# Substitutions in a minibinder modelled against a putative Vibrio isochorismatase

The target is a putative isochorismatase from Vibrio.

Target sequence: MNNTALVLIDIQNDYFEGGALTLQGPVQAAENAKKLLDAFRDAKRPVIHIQHAAASQDLGFMIPGTRGQEIYAGVAPHSDELVLTKHYPNSFWETALENTLRELEVEHVVIAGMMTHMCVSTTTRGAMERGFQATVIQDACATKDLELGEKTITADVVHETALAELTMLADIKPLEDFLAEM

Starting binder sequence: NELEERLEELYHFLERLESGGEEEQWKRQRALKKAGASEEERAEARAPYDEELAAVQGAIIETIEALAELRQ

A model of the two together, with the target as the first chain:
């Protein structure tokens, strides 16, 4: 686990009850993300929080200045933990994430957060393209139902499909297995 | 329209403020903690940046609301 950092992606209030884009099971995913966060803090390893901010009002959620854009209190950053704001699904795009990881001599990123099929998937692919090893903690990620025409694809199917796609690029494992290996 | 242009300018300004600002604050916070600064001292050191960030975010919300009134 040397040279490993935790990257928490977009665990923000709009994905929770009362938010603009409520997910399936966001509380359980965040509780699992908190266990990762505690483990990394105890091990004194780097933690980086990614916070999405709408680049325009047209996005309809995570609007700067709203409660919905704030990080969920259950995973609140400490003052010495980096919080990077992004405007696109890829956490590396136009952020200091790559430079920070290299400055910290990180070679392996552990990824958790929201949404499984979007920012988690895109960031995982971005990490691999940049030469980082990646592990995605499957039960610390959440997503929602998707629509394609009149067809609804349930959140469970969206989640499992997104993770299955990533098995060719990254290690995909449950929290319990990951913590047993730390 | 002038409000749409203003909103675009505010989003651009926010991006520029954040682009290096969060990393700079993070480095400063770590240095202050290593030097033994209290949580209160570290919060005070960050306050000017936080206030500017909040002001820009508030201006974005006000501009969105003004646009919504024009379109009703």
């Amino acid at each position: 686990m040397n040279n490993t950092a935790l990257v928490l992606i977009d665990i923000q209030n709009d994905y929770f009850e009362g938010g603009a884009l409520t997910l399936q099971g966001p509380v359980q995913a965040a509780e699992n993300a908190k266990k990762l966060l505690d483990a990394f803090r105890d091990a004194k390893r780097p933690v980086i929080h990614i916070q999405h901010a709408a680049a325009s009002q047209d996005l309809g959620f995570m609007i700067p200045g709203t409660r919905g854009q704030e990080i969920y209190a259950g995973v609140a950053p400490h003052s010495d933990e980096l919080v990077l704001t992004k405007h696109y699904p890829n956490s590396f795009w136009e952020t200091a994430l790559e430079n920070t990881l290299r400055e910290l001599e990180v070679e392996h990123v552990v990824i958790a957060g929201m949404m499984t099929h979007m920012c988690v998937s895109t960031t995982t692919r971005g990490a691999m393209e940049r030469g980082f090893q990646a592990t995605v903690i499957q039960d610390a990620c959440a997503t929602k139902d998707l629509e394609l025409g009149e067809k609804t694809i349930t959140a469970d199917v969206v989640h499992e499909t997104a993770l299955a796609e990533l098995t060719m690029l990254a290690d995909i494992k449950p929290l319990e297995d990951f913590l047993a290996e730390m | 329209n002038e409000l749409e242009e203003r909103l675009e300018e505010l989003y651009h300004f926010l991006e520029r403020l954040e682009s290096g600002g969060e990393e700079e604050q993070w480095k400063r916070q770590r240095a202050l903690k290593k030097a033994g600064a209290s949580e209160e001292e570290r919060a005070e050191a960050r306050a000017p940046y936080d206030e500017e960030l909040a002001a820009v975010q508030g201006a974005i919300i006000e501009t969105i609301e003004a646009l919504a009134e024009l379109r009703q």

All structures here are computer-generated, and their effects on binding are predicted rather than measured.

## I61D/I64A/R71E

Predicted affinity decreases sharply with I61D/I64A/R71E, and the variant cannot be placed reliably on the target. In the starting binder's second helix, Ile61 rests against target Gly65 and Ile64 against target Gln57, which Arg71 only grazes. Trading nonpolar bulk for a charge and a methyl group may weaken this patch, though the individual effects are unresolved.

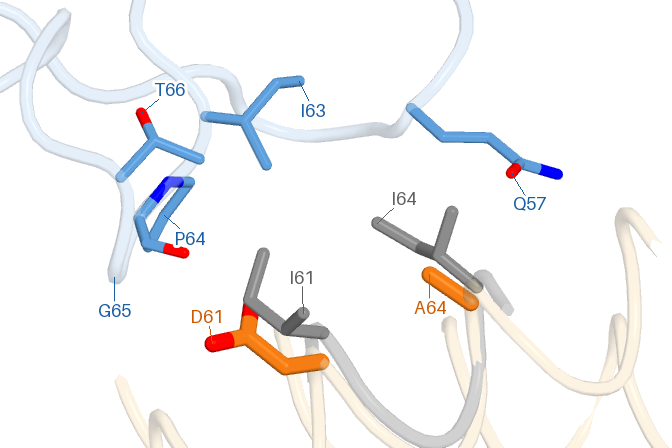
I61D and I64A laid onto the earlier pose near target Gln57, Pro64 and Gly65, with old side chains gray, new ones orange and target residues blue. Dashes in these pictures mark polar contacts in a single prediction; some don't hold up in repeat predictions, and the text doesn't count them.

## Y11F

Y11F is predicted to boost binding greatly. In the binder's first helix, Tyr11 lies against target Ala55, Ser56 and Pro64 and hydrogen-bonds to the backbone of target Gln57. Phenylalanine gives up that bond but keeps the ring contacts, and a like-charge approach between binder Glu15 and target Glu94 also disappears. The ring seems to be what matters: a hydroxyl must shed water to enter an interface, and its hydrogen bond may not repay that cost. This variant becomes the incumbent, the best design so far.

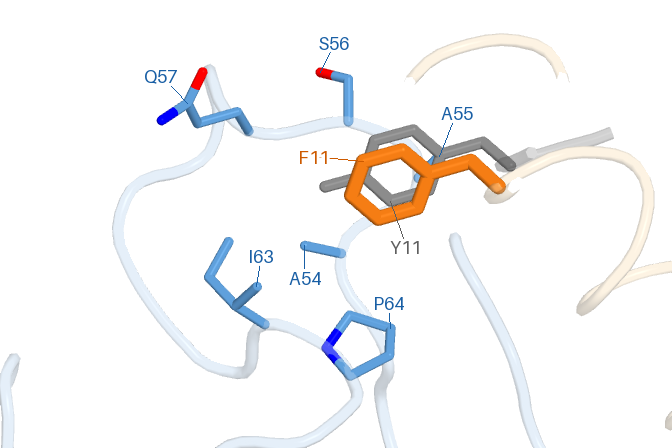
Y11F beside target Ala55, Ser56, Gln57 and Pro64.

## R42L/Q57F/I60R

With R42L/Q57F/I60R, predicted binding is far weaker, and no dependable arrangement of the complex emerges. In the incumbent's second helix, Gln57 meets target Pro64 and Gly65, while Arg42 and Ile60 only brush target Ser79 and Pro64, respectively. A rigid ring and a long cation may fit poorly against this loop, but no single substitution can be blamed.

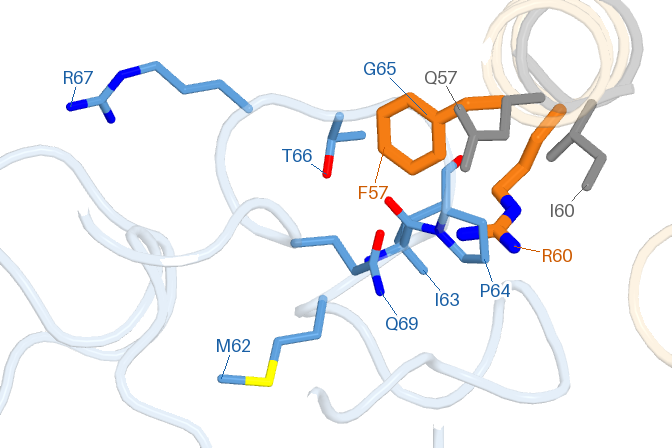
Q57F and I60R overlaid on the earlier pose near target Pro64 and Gly65.

## E15P

Predicted affinity is essentially unchanged by E15P. Proline, like the glutamate it replaces in the first helix, touches target His87. Binder Leu14 gains contact with that histidine, Glu18 hydrogen-bonds to it, and Arg42 bonds to target Ser79, while Ile61 leaves target Gly65. These gains may be offset by that loss or by the strain proline usually brings to a helix. The incumbent stays.

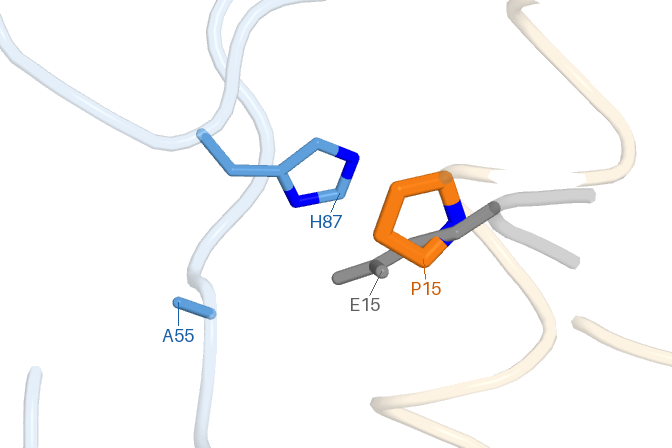
E15P next to target Ala55 and His87.

## F11S/W26K/R42S

F11S/W26K/R42S is computed to be highly unfavorable, leaving the binder's position uncertain. Besides the Phe11 ring and the marginal Arg42, the variant loses Trp26, which extends from the first helix across target Glu81, Leu82, Thr100 and Leu104 and hydrogen-bonds to the Asp80 backbone. Neither serine nor lysine offers a broad nonpolar face, so losing both rings is a plausible cause.

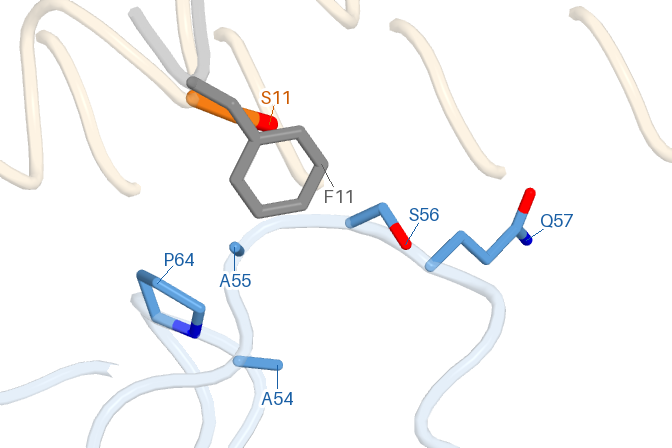
F11S superimposed on the earlier pose beside target Ala55, Ser56 and Pro64.

## F11L/E41R/I61D

Predicted affinity falls steeply for F11L/E41R/I61D, which yields no trustworthy model of the complex. Binder Glu41 has no consistent target partner, whereas Phe11 and Ile61 sit against the neighboring target residues Pro64 and Gly65. Removing the ring while bringing a carboxylate to the same loop may undermine both contacts.

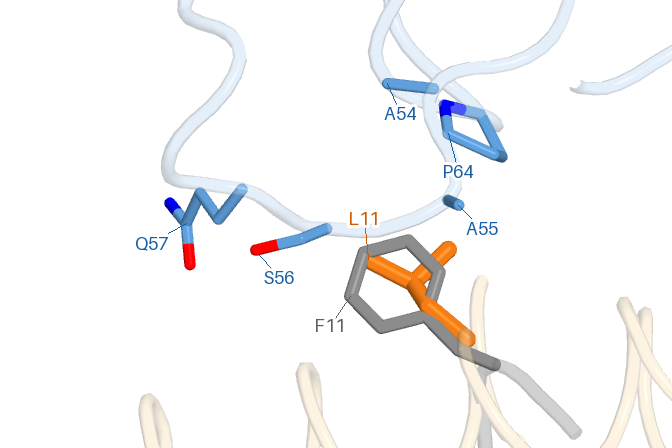
F11L near target Ala55, Ser56 and Pro64.

## W26M/Q29D/K33H

The substitutions W26M/Q29D/K33H are predicted to diminish binding severely, and the docking becomes ambiguous. In the incumbent's first helix, Gln29 contacts target Ser79 and Lys33 forms a salt bridge with target Asp80. Methionine lacks the breadth and hydrogen-bonding NH of Trp26, aspartate brings negative charge toward an acidic loop, and histidine is shorter than lysine and mostly neutral. Any of these could contribute.

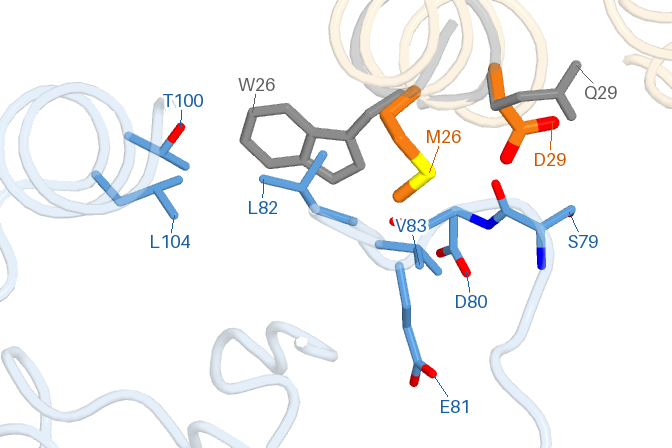
W26M and Q29D laid onto the earlier pose near target Ser79, Asp80, Leu82 and Leu104.

## Q57K

Q57K leaves predicted binding about level. Lysine at binder position 57 meets target Pro64 and Gly65 just as glutamine does. The contact probably relies on the flexible carbon stem they share, with little role for the tip. The incumbent keeps its glutamine.

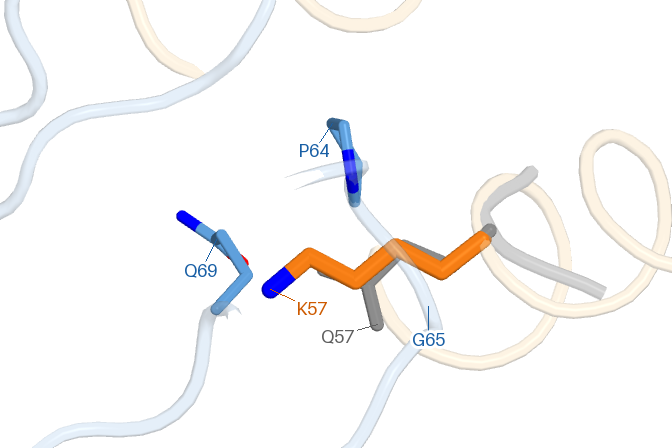
Q57K beside target Pro64, Gly65 and Gln69.

## E22M/E23Q/I60V

A large decrease in predicted affinity follows E22M/E23Q/I60V. Glu22, in the binder's first helix, lies along a target strand at Leu84 and Thr85, hydrogen-bonding to both the backbone and side chain of Thr85. Methionine loses these interactions and touches target Val83 instead. Gln23 removes a like-charge pairing with target Glu103 and reaches target Ala96, while Val60, like isoleucine, only skims target Pro64. The lost hydrogen bonds are the likeliest explanation.

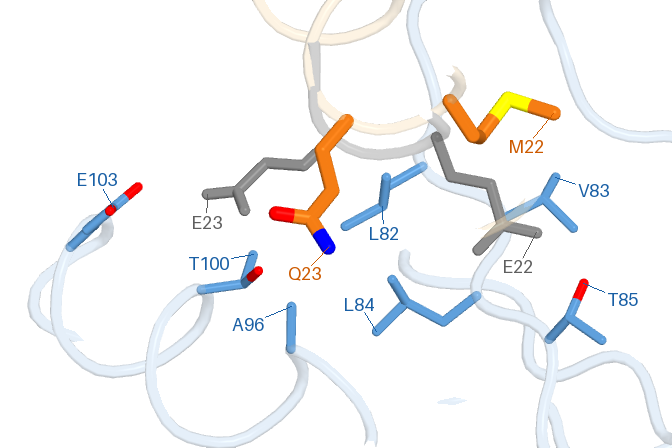
E22M and E23Q near target Val83, Leu84, Thr85, Ala96 and Glu103.

## E22M

On its own, E22M makes predicted binding much weaker, with no settled placement of the binder. This substitution is therefore enough to produce a loss like the preceding variant's. Methionine has a reach similar to glutamate's but is a poor hydrogen-bond acceptor, suggesting that target Thr85 needs a polar partner.

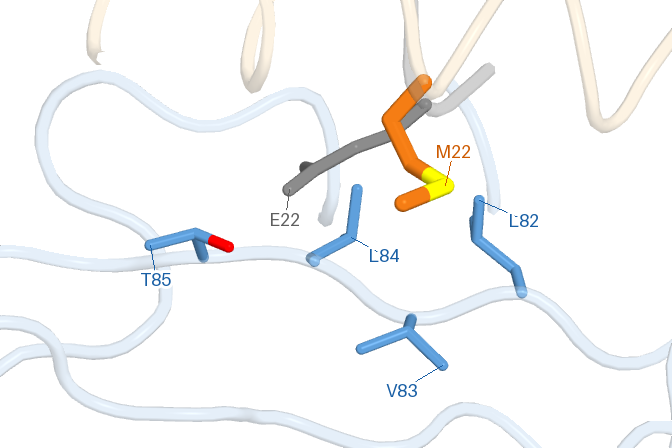
E22M beside target Val83, Leu84 and Thr85.

## R42Q/I61K/R71H

R42Q/I61K/R71H is computed to be unfavorable. Along the binder's second helix, Lys61 makes only glancing contact with target Gly65, where isoleucine sat snugly. Gln42 remains peripheral near target Ser79 and Asp80, and His71 loses arginine's faint touch on target Gln57. Binder Gln29 gains contact with Asp80, yet the incumbent stands. Looser packing at position 61 may be responsible, although it is not isolated.

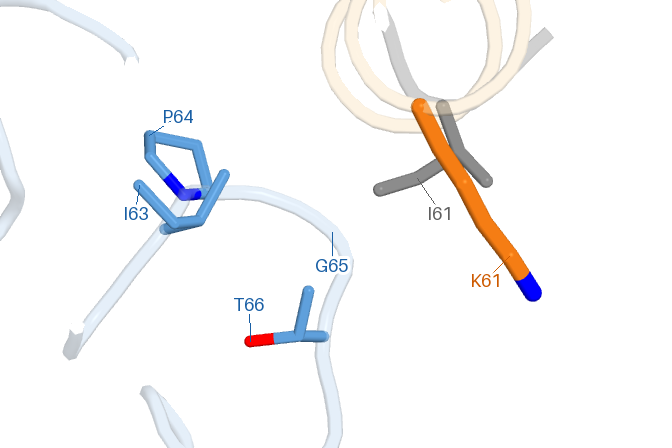
I61K next to target Pro64, Gly65 and Thr66.

## R30S/R42V/Q57Y

Predicted affinity decreases markedly with R30S/R42V/Q57Y. Binder Tyr57 still meets target Pro64 and Gly65, but Ser30 and Val42 lose the arginines' light contacts around target Ser79, Asp80 and Leu104. More telling, perhaps, the unaltered binder Glu22 loses its hold on target Thr85, and Glu15 again approaches target Glu94. A new hydrogen bond from binder Glu18 to target His87 does not compensate. The substitutions may shift the binder enough to disturb distant contacts.

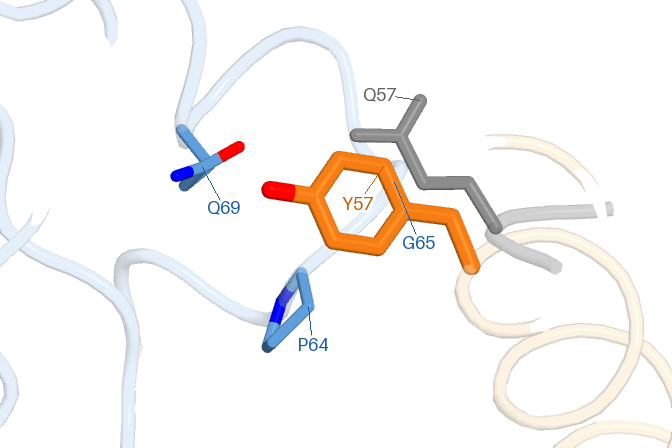
Q57Y beside target Pro64, Gly65 and Gln69.

## F11L

F11L alone is predicted to diminish binding. Leucine keeps target Ser56 and Pro64 but no longer reaches Ala55, and binder Leu7 and Ile64 both lose contact with target Gln57. Hydrophobicity alone appears insufficient: the larger, flat ring probably fills the site better and helps seat its neighbors. Phe11 is retained.

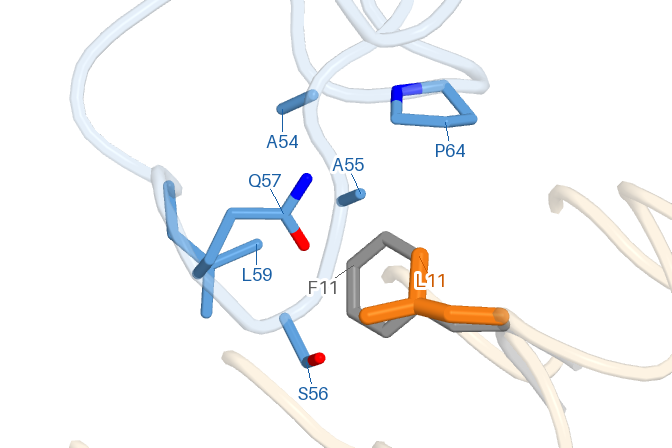
F11L near target Ala55, Ser56, Gln57 and Pro64.

## R30L/I64V/R71N

For R30L/I64V/R71N, predicted affinity holds roughly steady. Binder Leu30 grazes target Asp80 but no longer Leu104, the shorter Val64 loosens contact with target Gln57, and Asn71 has no lasting partner. These positions appear to be tolerant margins of the interface. The incumbent is unchanged.

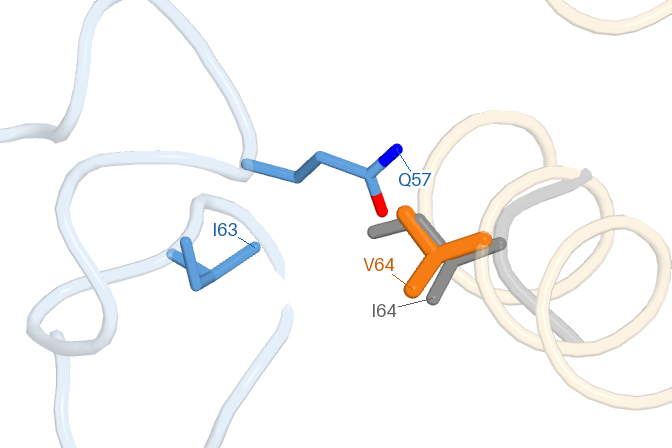
I64V near target Gln57 and Ile63.

## E15P/S19L/E23V

Predicted affinity increases with E15P/S19L/E23V, all in the binder's first helix. Ser19 makes no steady target contact, whereas leucine reaches target Thr95 and Ala96. Val23 removes a negative charge near target Glu103 and lightly touches Leu82, Leu84, Ala96 and Thr100. Pro15 stays against target His87, which binder Leu14 and Glu18 also engage, as they do with E15P alone, and binder Ile60 settles against target Pro64.

Since E15P by itself is computed to be neutral, added nonpolar contact and relief of repulsion at positions 19 and 23 probably explain the gain, though their shares are unknown. All three substitutions pass into the new incumbent.

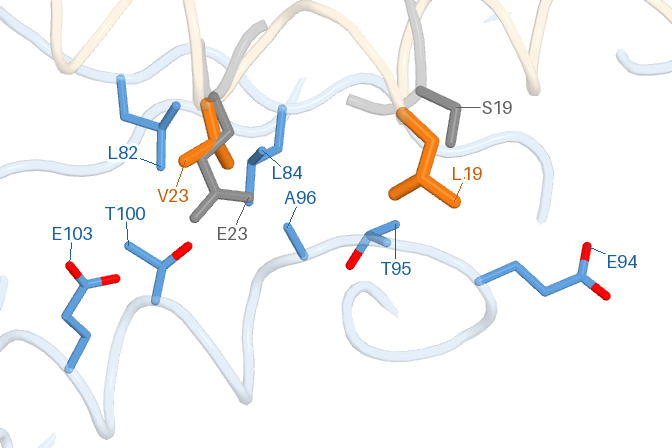
S19L and E23V near target Leu84, Thr95, Ala96, Thr100 and Glu103.

## E22K/Q29N/Q57W

Predicted binding is far weaker with E22K/Q29N/Q57W, and no convincing bound orientation is found. Lysine cannot accept the hydrogen bonds that binder Glu22 takes from target Thr85, consistent with the E22M result. The shorter Asn29 near target Ser79 and the bulky Trp57 near target Pro64 and Gly65 may add to the loss. The incumbent remains.

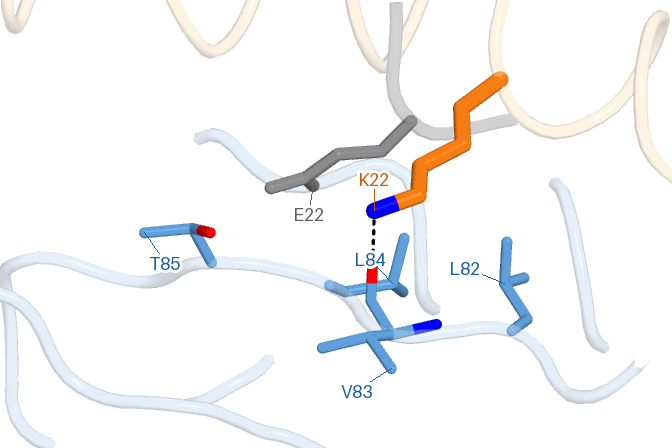
E22K beside target Leu84 and Thr85.

## The resulting design

The best design overall carries Y11F/E15P/S19L/E23V. Its interface is modelled with confidence, and its predicted binding is much stronger than that of the starting binder.

Final binder sequence: NELEERLEELFHFLPRLELGGEVEQWKRQRALKKAGASEEERAEARAPYDEELAAVQGAIIETIEALAELRQ

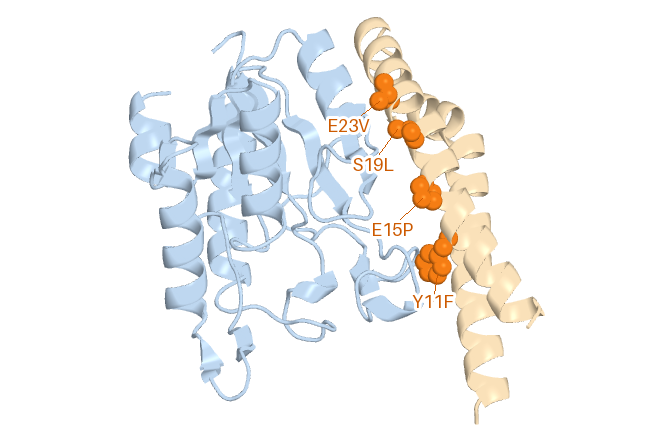
The whole final complex, with the target pale blue, the binder pale orange and side chains that differ from the start as orange spheres.

## What the target wants from a binder

The predictions favor an interface carried mainly by the first helix. Single substitutions give the clearest evidence. Binder position 11 prefers phenylalanine to tyrosine or leucine against the target loop at Ala55, Ser56 and Pro64. Position 22 favors glutamate, whose carboxylate accepts hydrogen bonds from target Thr85.

Combined substitutions support, less directly, nonpolar side chains at binder positions 19 and 23 near target Thr95 and Ala96, tryptophan at 26 over target Leu82, Thr100 and Leu104, and isoleucine at 61 against target Gly65. The modelled complex also pairs binder Lys27 and Lys33 with target Glu103 and Asp80. Positions 15, 30, 64 and 71 tolerate some change, and position 57 accepts glutamine or lysine.

The predictions argue against removing the ring at 11 or the carboxylate at 22. More tentatively, they disfavor replacing Trp26, placing a charge at 61 or an aromatic residue at 57, and pointing acidic side chains toward target Asp80, Glu94 or Glu103.